# Substitutions in a nanobody against a Chloroflexota cupin

The target was the Cupin 2 conserved barrel domain-containing protein from Chloroflexota.

Target sequence: MPKIEYSTRLAYPPTDTRRIDPVESSPDNYKVLLENEHVRMLEMIVPAGGSDNKHSHPDETVYFITGGKTSIVDENGDTMEAELPGGATKWHPAWTHQVTNTGDTEIRAFIVDSKK

Starting nanobody (VHH), numbered sequentially along the chain: DVQLVESGGGLVQAGGSLRVSCAASGRTDSIAFIGWFRQAPGKEREFVAAIRLDWGFLYYADSVKGRFTISRDSAKNTVYLQMNSLKPEDTAVYYCAADVDRYRVSGRRLENYDYWGQGTQVTVSS

Backbone model:
């Protein structure tokens, strides 16, 4: 199998986009719960019908306290839709996106952002 | 070691509906995305819709958004594409495909998919 497997990771280098700190770009939606040399833990709140601003996460683990329906726009402008269940735990590699809550209930989550 | 089998293609009148299925087997736990692509005679294969299985993120080509719905039955390792309001330009062979790289961030790119089914023909008559 000739996959230059380590070039798969190169198929993921972020486009030449600076990281955008969620606490700086979306202070109404993200607050720091804990930060040390290993992790940054955030609380995310997106009101019904509301949205955050474009922001970046490193590899992230997310626990949804409450879930909801979302529309997400990534850094390339591609949109995706999701219905995220409360109580779910998810992992995502590093990305930059903007989230809109398209539902009628609040979305609240804990996020653990990995540090290098 | 992922195998994909499409089914459910056929002939339908314009304005009609059809549901195609993609049954996955083998190392199905390794699959990050299931995508649907289509190819009309003499044209390049093009993206239709995809689902990122861990998050449930749904991706649609602009040409099908609002008419097609991708969904999953995890108990049966099967992904469905419900095609409503069909048009003659939807006529194509529909392929399902699997991407097993969890570091991928988009389900839209044909070159990221390593495993492909053999396709199912959908024909929409005017």
């Amino acid at each position: 199998m000739p996959k230059i497997e380590y070039s798969t990771r190169l198929a993921y280098p972020p486009t030449d986009t600076r990281r955008i700190d969620p606490v700086e770009s979306s202070p109404d939606n993200y607050k720091v719960l804990l930060e040390n040399e290993h992790v940054r833990m955030l609380e995310m709140i997106v009101p019904a019908g509301g949205s955050d601003n474009k922001h970046s996460h490193p590899d992230e683990t997310v626990y949804f306290i409450t879930g909801g329906k979302t529309s997400i726009v990534d850094e390339n402008g591609d949109t995706m839709e999701a219905e995220l269940p409360g109580g779910a735990t998810k992992w995502h590699p590093a990305w930059t996106h903007q989230v809109t809550n398209t539902g009628d209930t609040e979305i609240r989550a804990f996020i653990v952002d990995s540090k290098k | 070691d992922v195998q994909l089998v499409e089914s459910g293609g056929g002939l339908v009148q314009a304005g009609g509906s059809l549901r195609v299925s993609c049954a996955a087997s083998g190392r199905t736990d390794s699959i990050a995305f299931i995508g649907w692509f289509r190819q009309a005679p003499g044209k390049e294969r093009e993206f239709v819709a995809a689902i990122r299985l861990d998050w449930g993120f749904l991706y649609y080509a602009d040409s099908v958004k609002g008419r097609f719905t991708i969904s999953r039955d995890s108990a049966k390792n099967t992904v469905y594409l419900q095609m409503n309001s069909l048009k003659p330009e939807d006529t194509a062979v529909y392929y399902c495909a699997a991407d097993v790289d969890r570091y991928r961030v988009s389900g839209r790119r044909l070159e990221n998919y390593d495993y492909w089914g053999q396709g199912t023909q959908v024909t929409v008559s005017s």

All structures and effects on binding were computed rather than measured, reflecting how a predictive model judged each interface.

## Step 1: D54G

The predicted effect of D54G on binding was detrimental relative to the starting design, which remained the template. In the binder's CDR2, aspartate and glycine both made a backbone hydrogen bond to target K90, so the contacts did not explain the loss. Glycine may have made the loop too flexible.

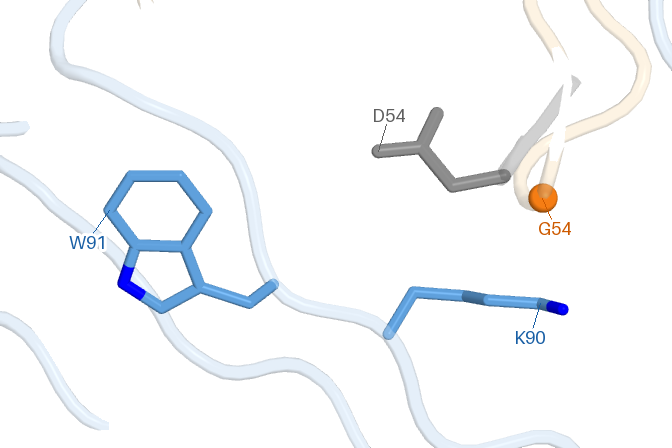
Binder D54G with target K90 and W91, showing the old side chain in gray, the new residue in orange and target residues in blue. In every panel, a dashed line is a polar contact in that particular model; some don't hold up in repeat predictions, and the text doesn't count them.

## Step 2: W55I/Y59V

W55I/Y59V led to a large loss of predicted affinity. In the template, binder W55 lay against target V62, F64, L84, K90, W91 and H92 and hydrogen-bonded to the W91 backbone, while binder Y59 rested on target M80. The variant could not be placed reliably on the target. Smaller aliphatic residues probably could not replace the aromatic surfaces, although the two effects were not separated.

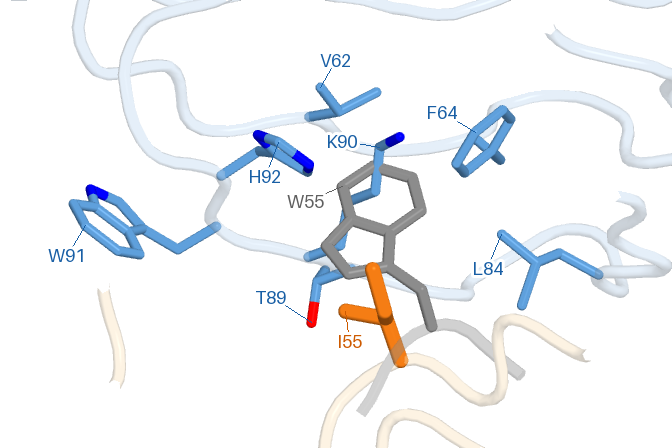
Binder W55I with target V62, F64, L84 and T89 through H92.

## Step 3: D101W

For the D101W variant, the modelled strength of binding shrank. Neither aspartate nor tryptophan at this CDR3 position kept a lasting contact with the target, leaving no direct explanation. The bulky ring might have disturbed the loop's shape.

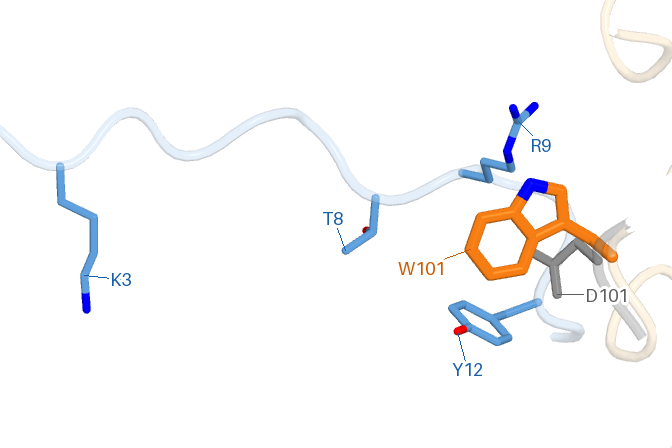
Binder D101W with target K3, T8, R9 and Y12.

## Step 4: G56K

The G56K variant was expected to bind about as well as the template, which was retained. Glycine and lysine alike only grazed target E81 and A82. Although lysine can pair with glutamate, no salt bridge appeared: a nearby opposite charge did not guarantee an interaction.

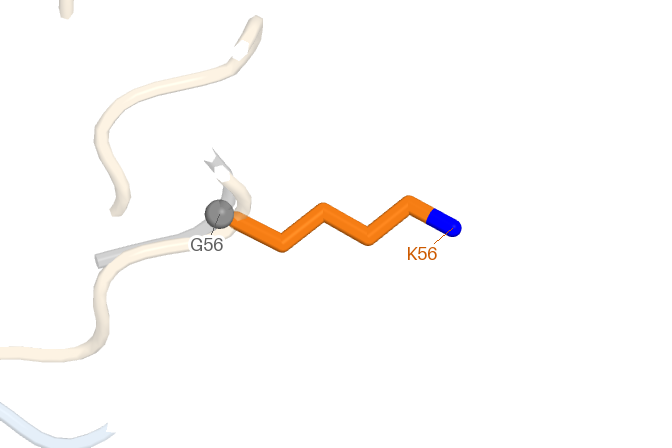
Binder G56K, with no target residue near enough to be drawn.

## Step 5: L58F/S106N

Compared with the template, the binder carrying L58F/S106N showed a loss of predicted affinity. F58 kept leucine's backbone-to-backbone hydrogen bond with target E81 and added packing against E81 and A82. Binder N106 hydrogen-bonded to target D78, which serine had only brushed. Binder R52 and V105 also gained contacts with target H92 and W95, respectively. These additions did not account for the decline, and neither substitution could be blamed alone.

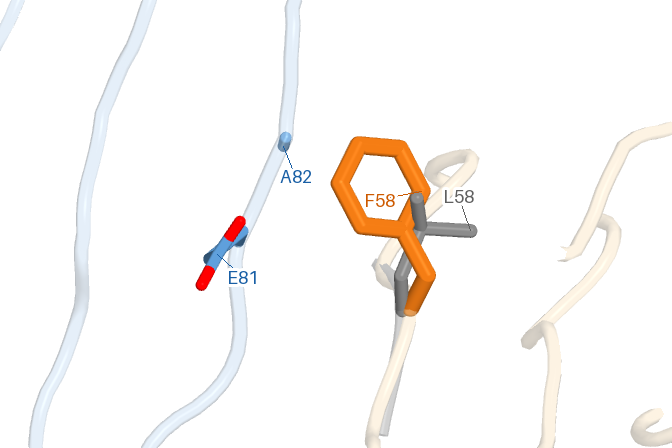
Binder L58F with target E81 and A82.

## Step 6: R52S

The computed effect of R52S on binding was roughly neutral, and the template stayed unchanged. Arginine had only skimmed target W91, H92 and P93, and serine made no persistent contact. Meanwhile, binder D54 gained a salt bridge with target K90. Either the arginine contributed little or the new bridge offset its removal.

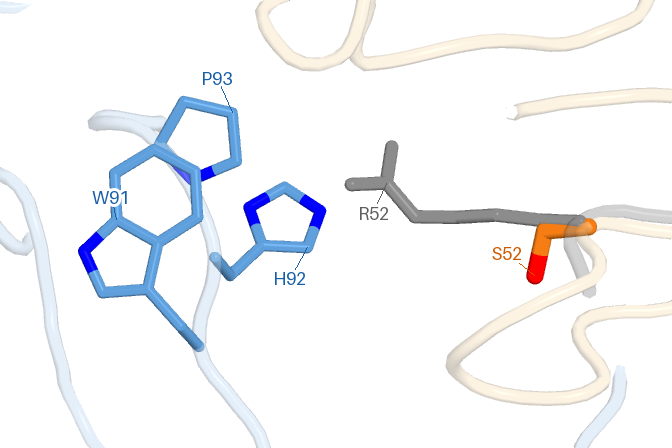
Binder R52S with target W91, H92 and P93.

## Step 7: W55N

W55N brought a large drop in predicted affinity. Asparagine leaned only on target K90, giving up tryptophan's contacts with V62, F64, L84, W91 and H92 and its bond to the W91 backbone. Binder D54 also lost its backbone hydrogen bond to target K90. This single substitution suggested that W55 was an anchor, covering a largely hydrophobic strand surface that a short polar side chain could not span.

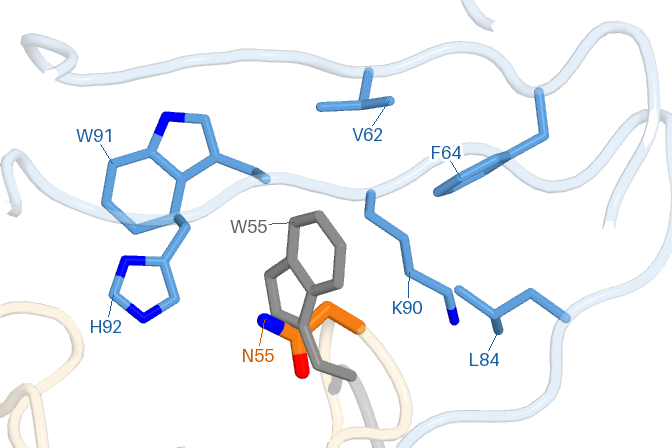
Binder W55N with target V62, F64, L84, K90, W91 and H92.

## Step 8: L58N

For L58N, the predicted strength of binding fell. The backbone hydrogen bond with target E81 survived, so the contacts left the result unexplained. Leucine may have supported the local backbone shape better than asparagine did.

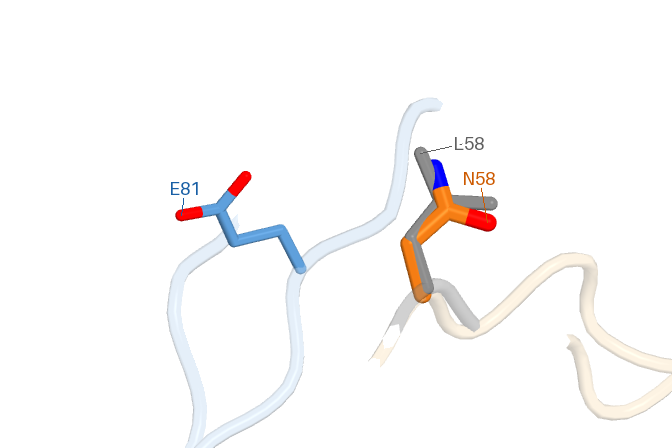
Binder L58N with target E81.

## Step 9: R52L/R104I

The R52L/R104I variant was expected to bind more weakly than the template. L52 lost arginine's glancing contacts with target W91, H92 and P93, while binder position 104 had no stable partner before or after. The nanobody shifted: its D54 gained a salt bridge with target K90 and its Y103 reached target I4, but its R108 stopped packing against target D78. The cost may have come from that repositioning.

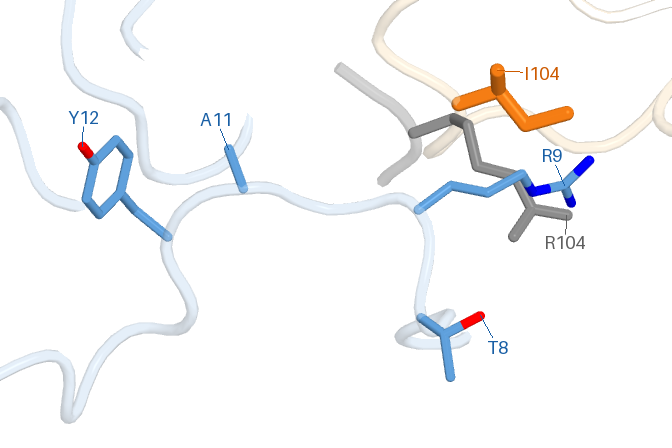
Binder R104I with target T8, R9, A11 and Y12.

## Step 10: L58P/R104W

Relative to the template, the binder carrying L58P/R104W showed a large loss of computed affinity. No dependable binding arrangement emerged. Binder L58 had paired its backbone with target E81, whereas R104 had made no sustained contact. Proline lacks an amide hydrogen and restricts backbone geometry, so it plausibly disrupted that pairing, though the tryptophan could also have contributed.

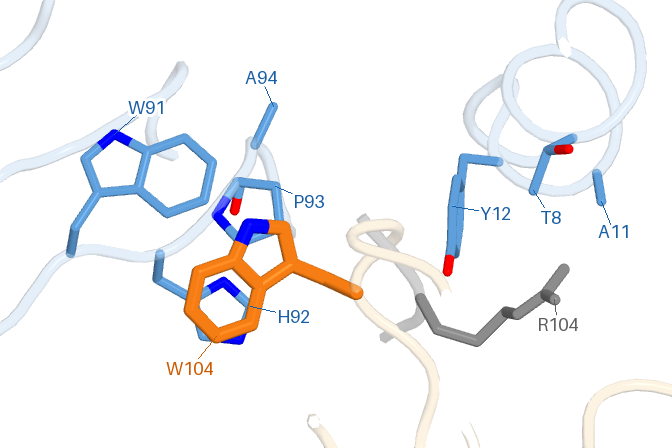
Binder R104W, with the variant overlaid on the template's pose, alongside target T8, A11, Y12 and W91 through A94.

## Step 11: V105I

The predicted effect of V105I on binding was favorable, and this variant became the template. In CDR3, valine had rested on target H92, whereas isoleucine lay against target D74 and W95. Its extra carbon probably extended its reach toward the tryptophan ring. The gain came even though binder R108 lost its salt bridge with target D78.

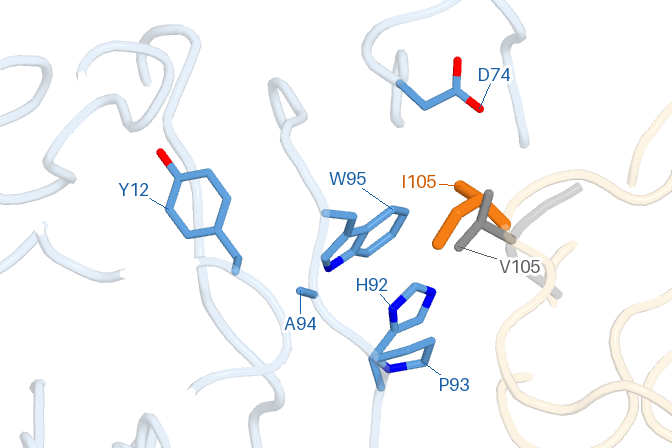
Binder V105I with target Y12, D74 and H92 through W95.

## Step 12: D29F/R108V

D29F/R108V gave a large gain in predicted affinity, and both substitutions joined V105I in the template. Position 29, in CDR1, had no consistent target contact with either side chain. Binder R108 had lain against target D78 and hydrogen-bonded to the target T79 backbone, whereas valine scarcely reached D78.

The added contacts appeared at binder I105, which now also met target E75 and H92. Removing the long arginine may have let CDR3 settle more closely, but neither substitution was tried alone, so the credit could not be divided.

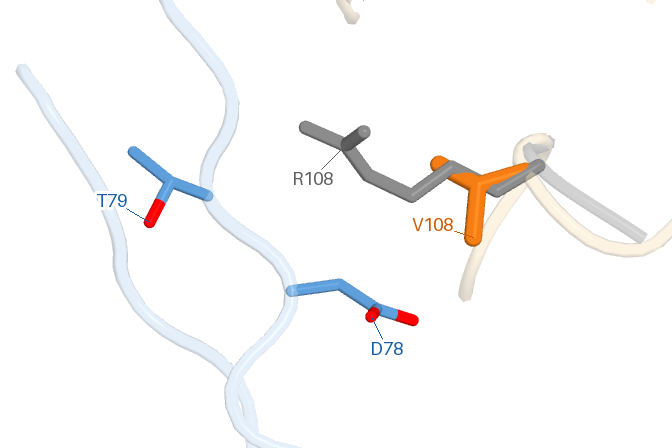
Binder R108V with target D78 and T79.

## Step 13: W55Y/F57W

For W55Y/F57W, the modelled strength of binding shrank sharply. Y55 retained contact with target K90 and the hydrogen bond to the W91 backbone but lost the remaining packing, including that with V62, F64 and L84. Binder D54 lost its backbone bond to target K90.

At binder position 57, tryptophan kept target M80, A82 and W95 but traded I72 for K90 and H92. The resemblance to W55N suggested that lost hydrophobic coverage at position 55 mattered, although F57W's share was unknown.

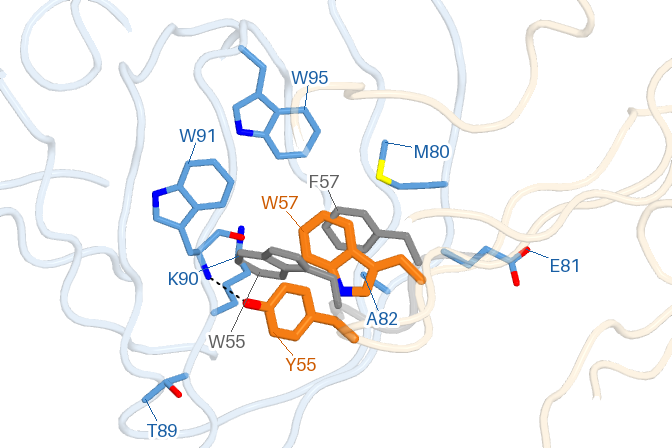
Binder W55Y/F57W with target M80, E81, A82, T89, K90, W91 and W95.

## Step 14: Y59K/R109Y

The Y59K/R109Y variant was expected to bind far more weakly than the template. K59 left target M80 for T79, touching it and hydrogen-bonding to its backbone. Y109 merely brushed target D78, with which arginine had formed a salt bridge. Binder I105 and S106 lost packing against target E75 and D78, respectively, while binder R52 gained packing and a hydrogen bond with target H92. The new interactions apparently could not repay the combined loss of packing and charge pairing.

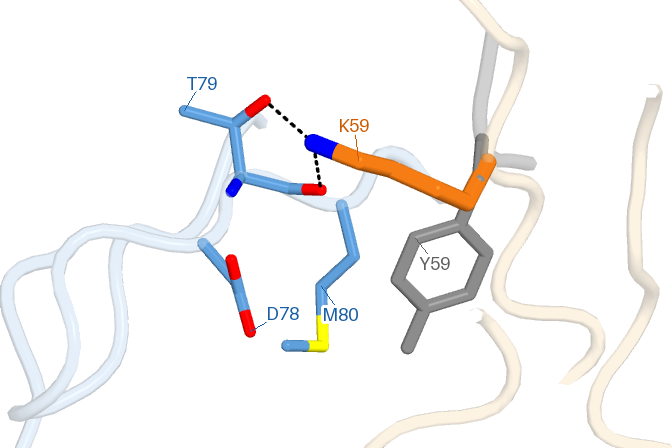
Binder Y59K with target D78, T79 and M80.

## Step 15: Y59H

Compared with the template, the binder carrying Y59H showed lower predicted affinity. Histidine stayed against target M80 and added a hydrogen bond to the T79 backbone, but binder I105 lost contact with target E75. Tyrosine's larger, less polar ring may have suited the methionine better. As with lysine, bonding to target T79 brought no net benefit.

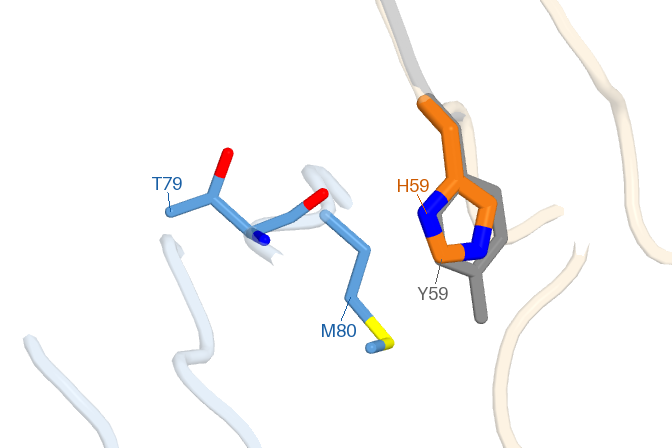
Binder Y59H with target T79 and M80.

## The resulting design and the target's preferences

The best design carried D29F/V105I/R108V. It was predicted to bind far better than the starting nanobody, and its interface was modelled with confidence.

Final sequence: DVQLVESGGGLVQAGGSLRVSCAASGRTFSIAFIGWFRQAPGKEREFVAAIRLDWGFLYYADSVKGRFTISRDSAKNTVYLQMNSLKPEDTAVYYCAADVDRYRISGVRLENYDYWGQGTQVTVSS

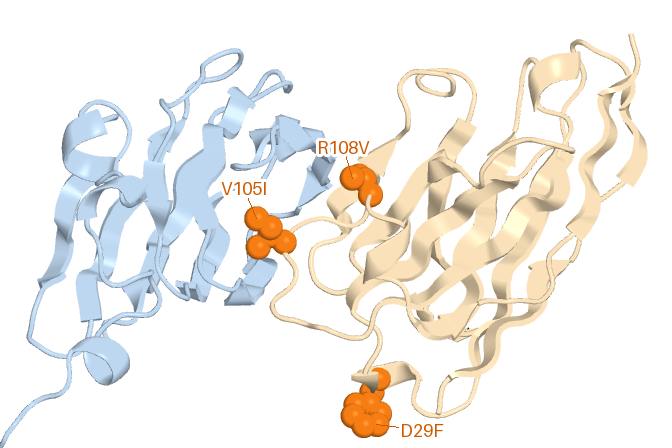
The whole final complex, with the target in pale blue, the binder in pale orange and the side chains of D29F/V105I/R108V as orange spheres.

In CDR2, the predictions favored aromatic residues against the target's strands. Binder W55 covered the surface around target V62, F64 and L84, binder F57 met target I72, M80, A82 and W95, and binder Y59 rested on target M80. Binder D54 and L58 supplied backbone hydrogen bonds to target K90 and E81, and were preferred even over replacements that kept those bonds.

In CDR3, the predictions favored isoleucine over valine at position 105, which ended up against target D74, E75, H92 and W95. Binder Y103 lay on target W91 and P93, while binder S106 and the positively charged R109 engaged target D78. The smaller, nonpolar V108 was favored together with F29 in CDR1.

The predictions argued against shrinking binder W55, replacing Y59 with a more polar residue, or putting glycine at 54, asparagine at 58 or tryptophan at 101. Proline at 58 and removal of R109 were also suspect, though tested only alongside other substitutions. Overall, they favored preserving broad hydrophobic packing and backbone pairing over adding isolated polar contacts.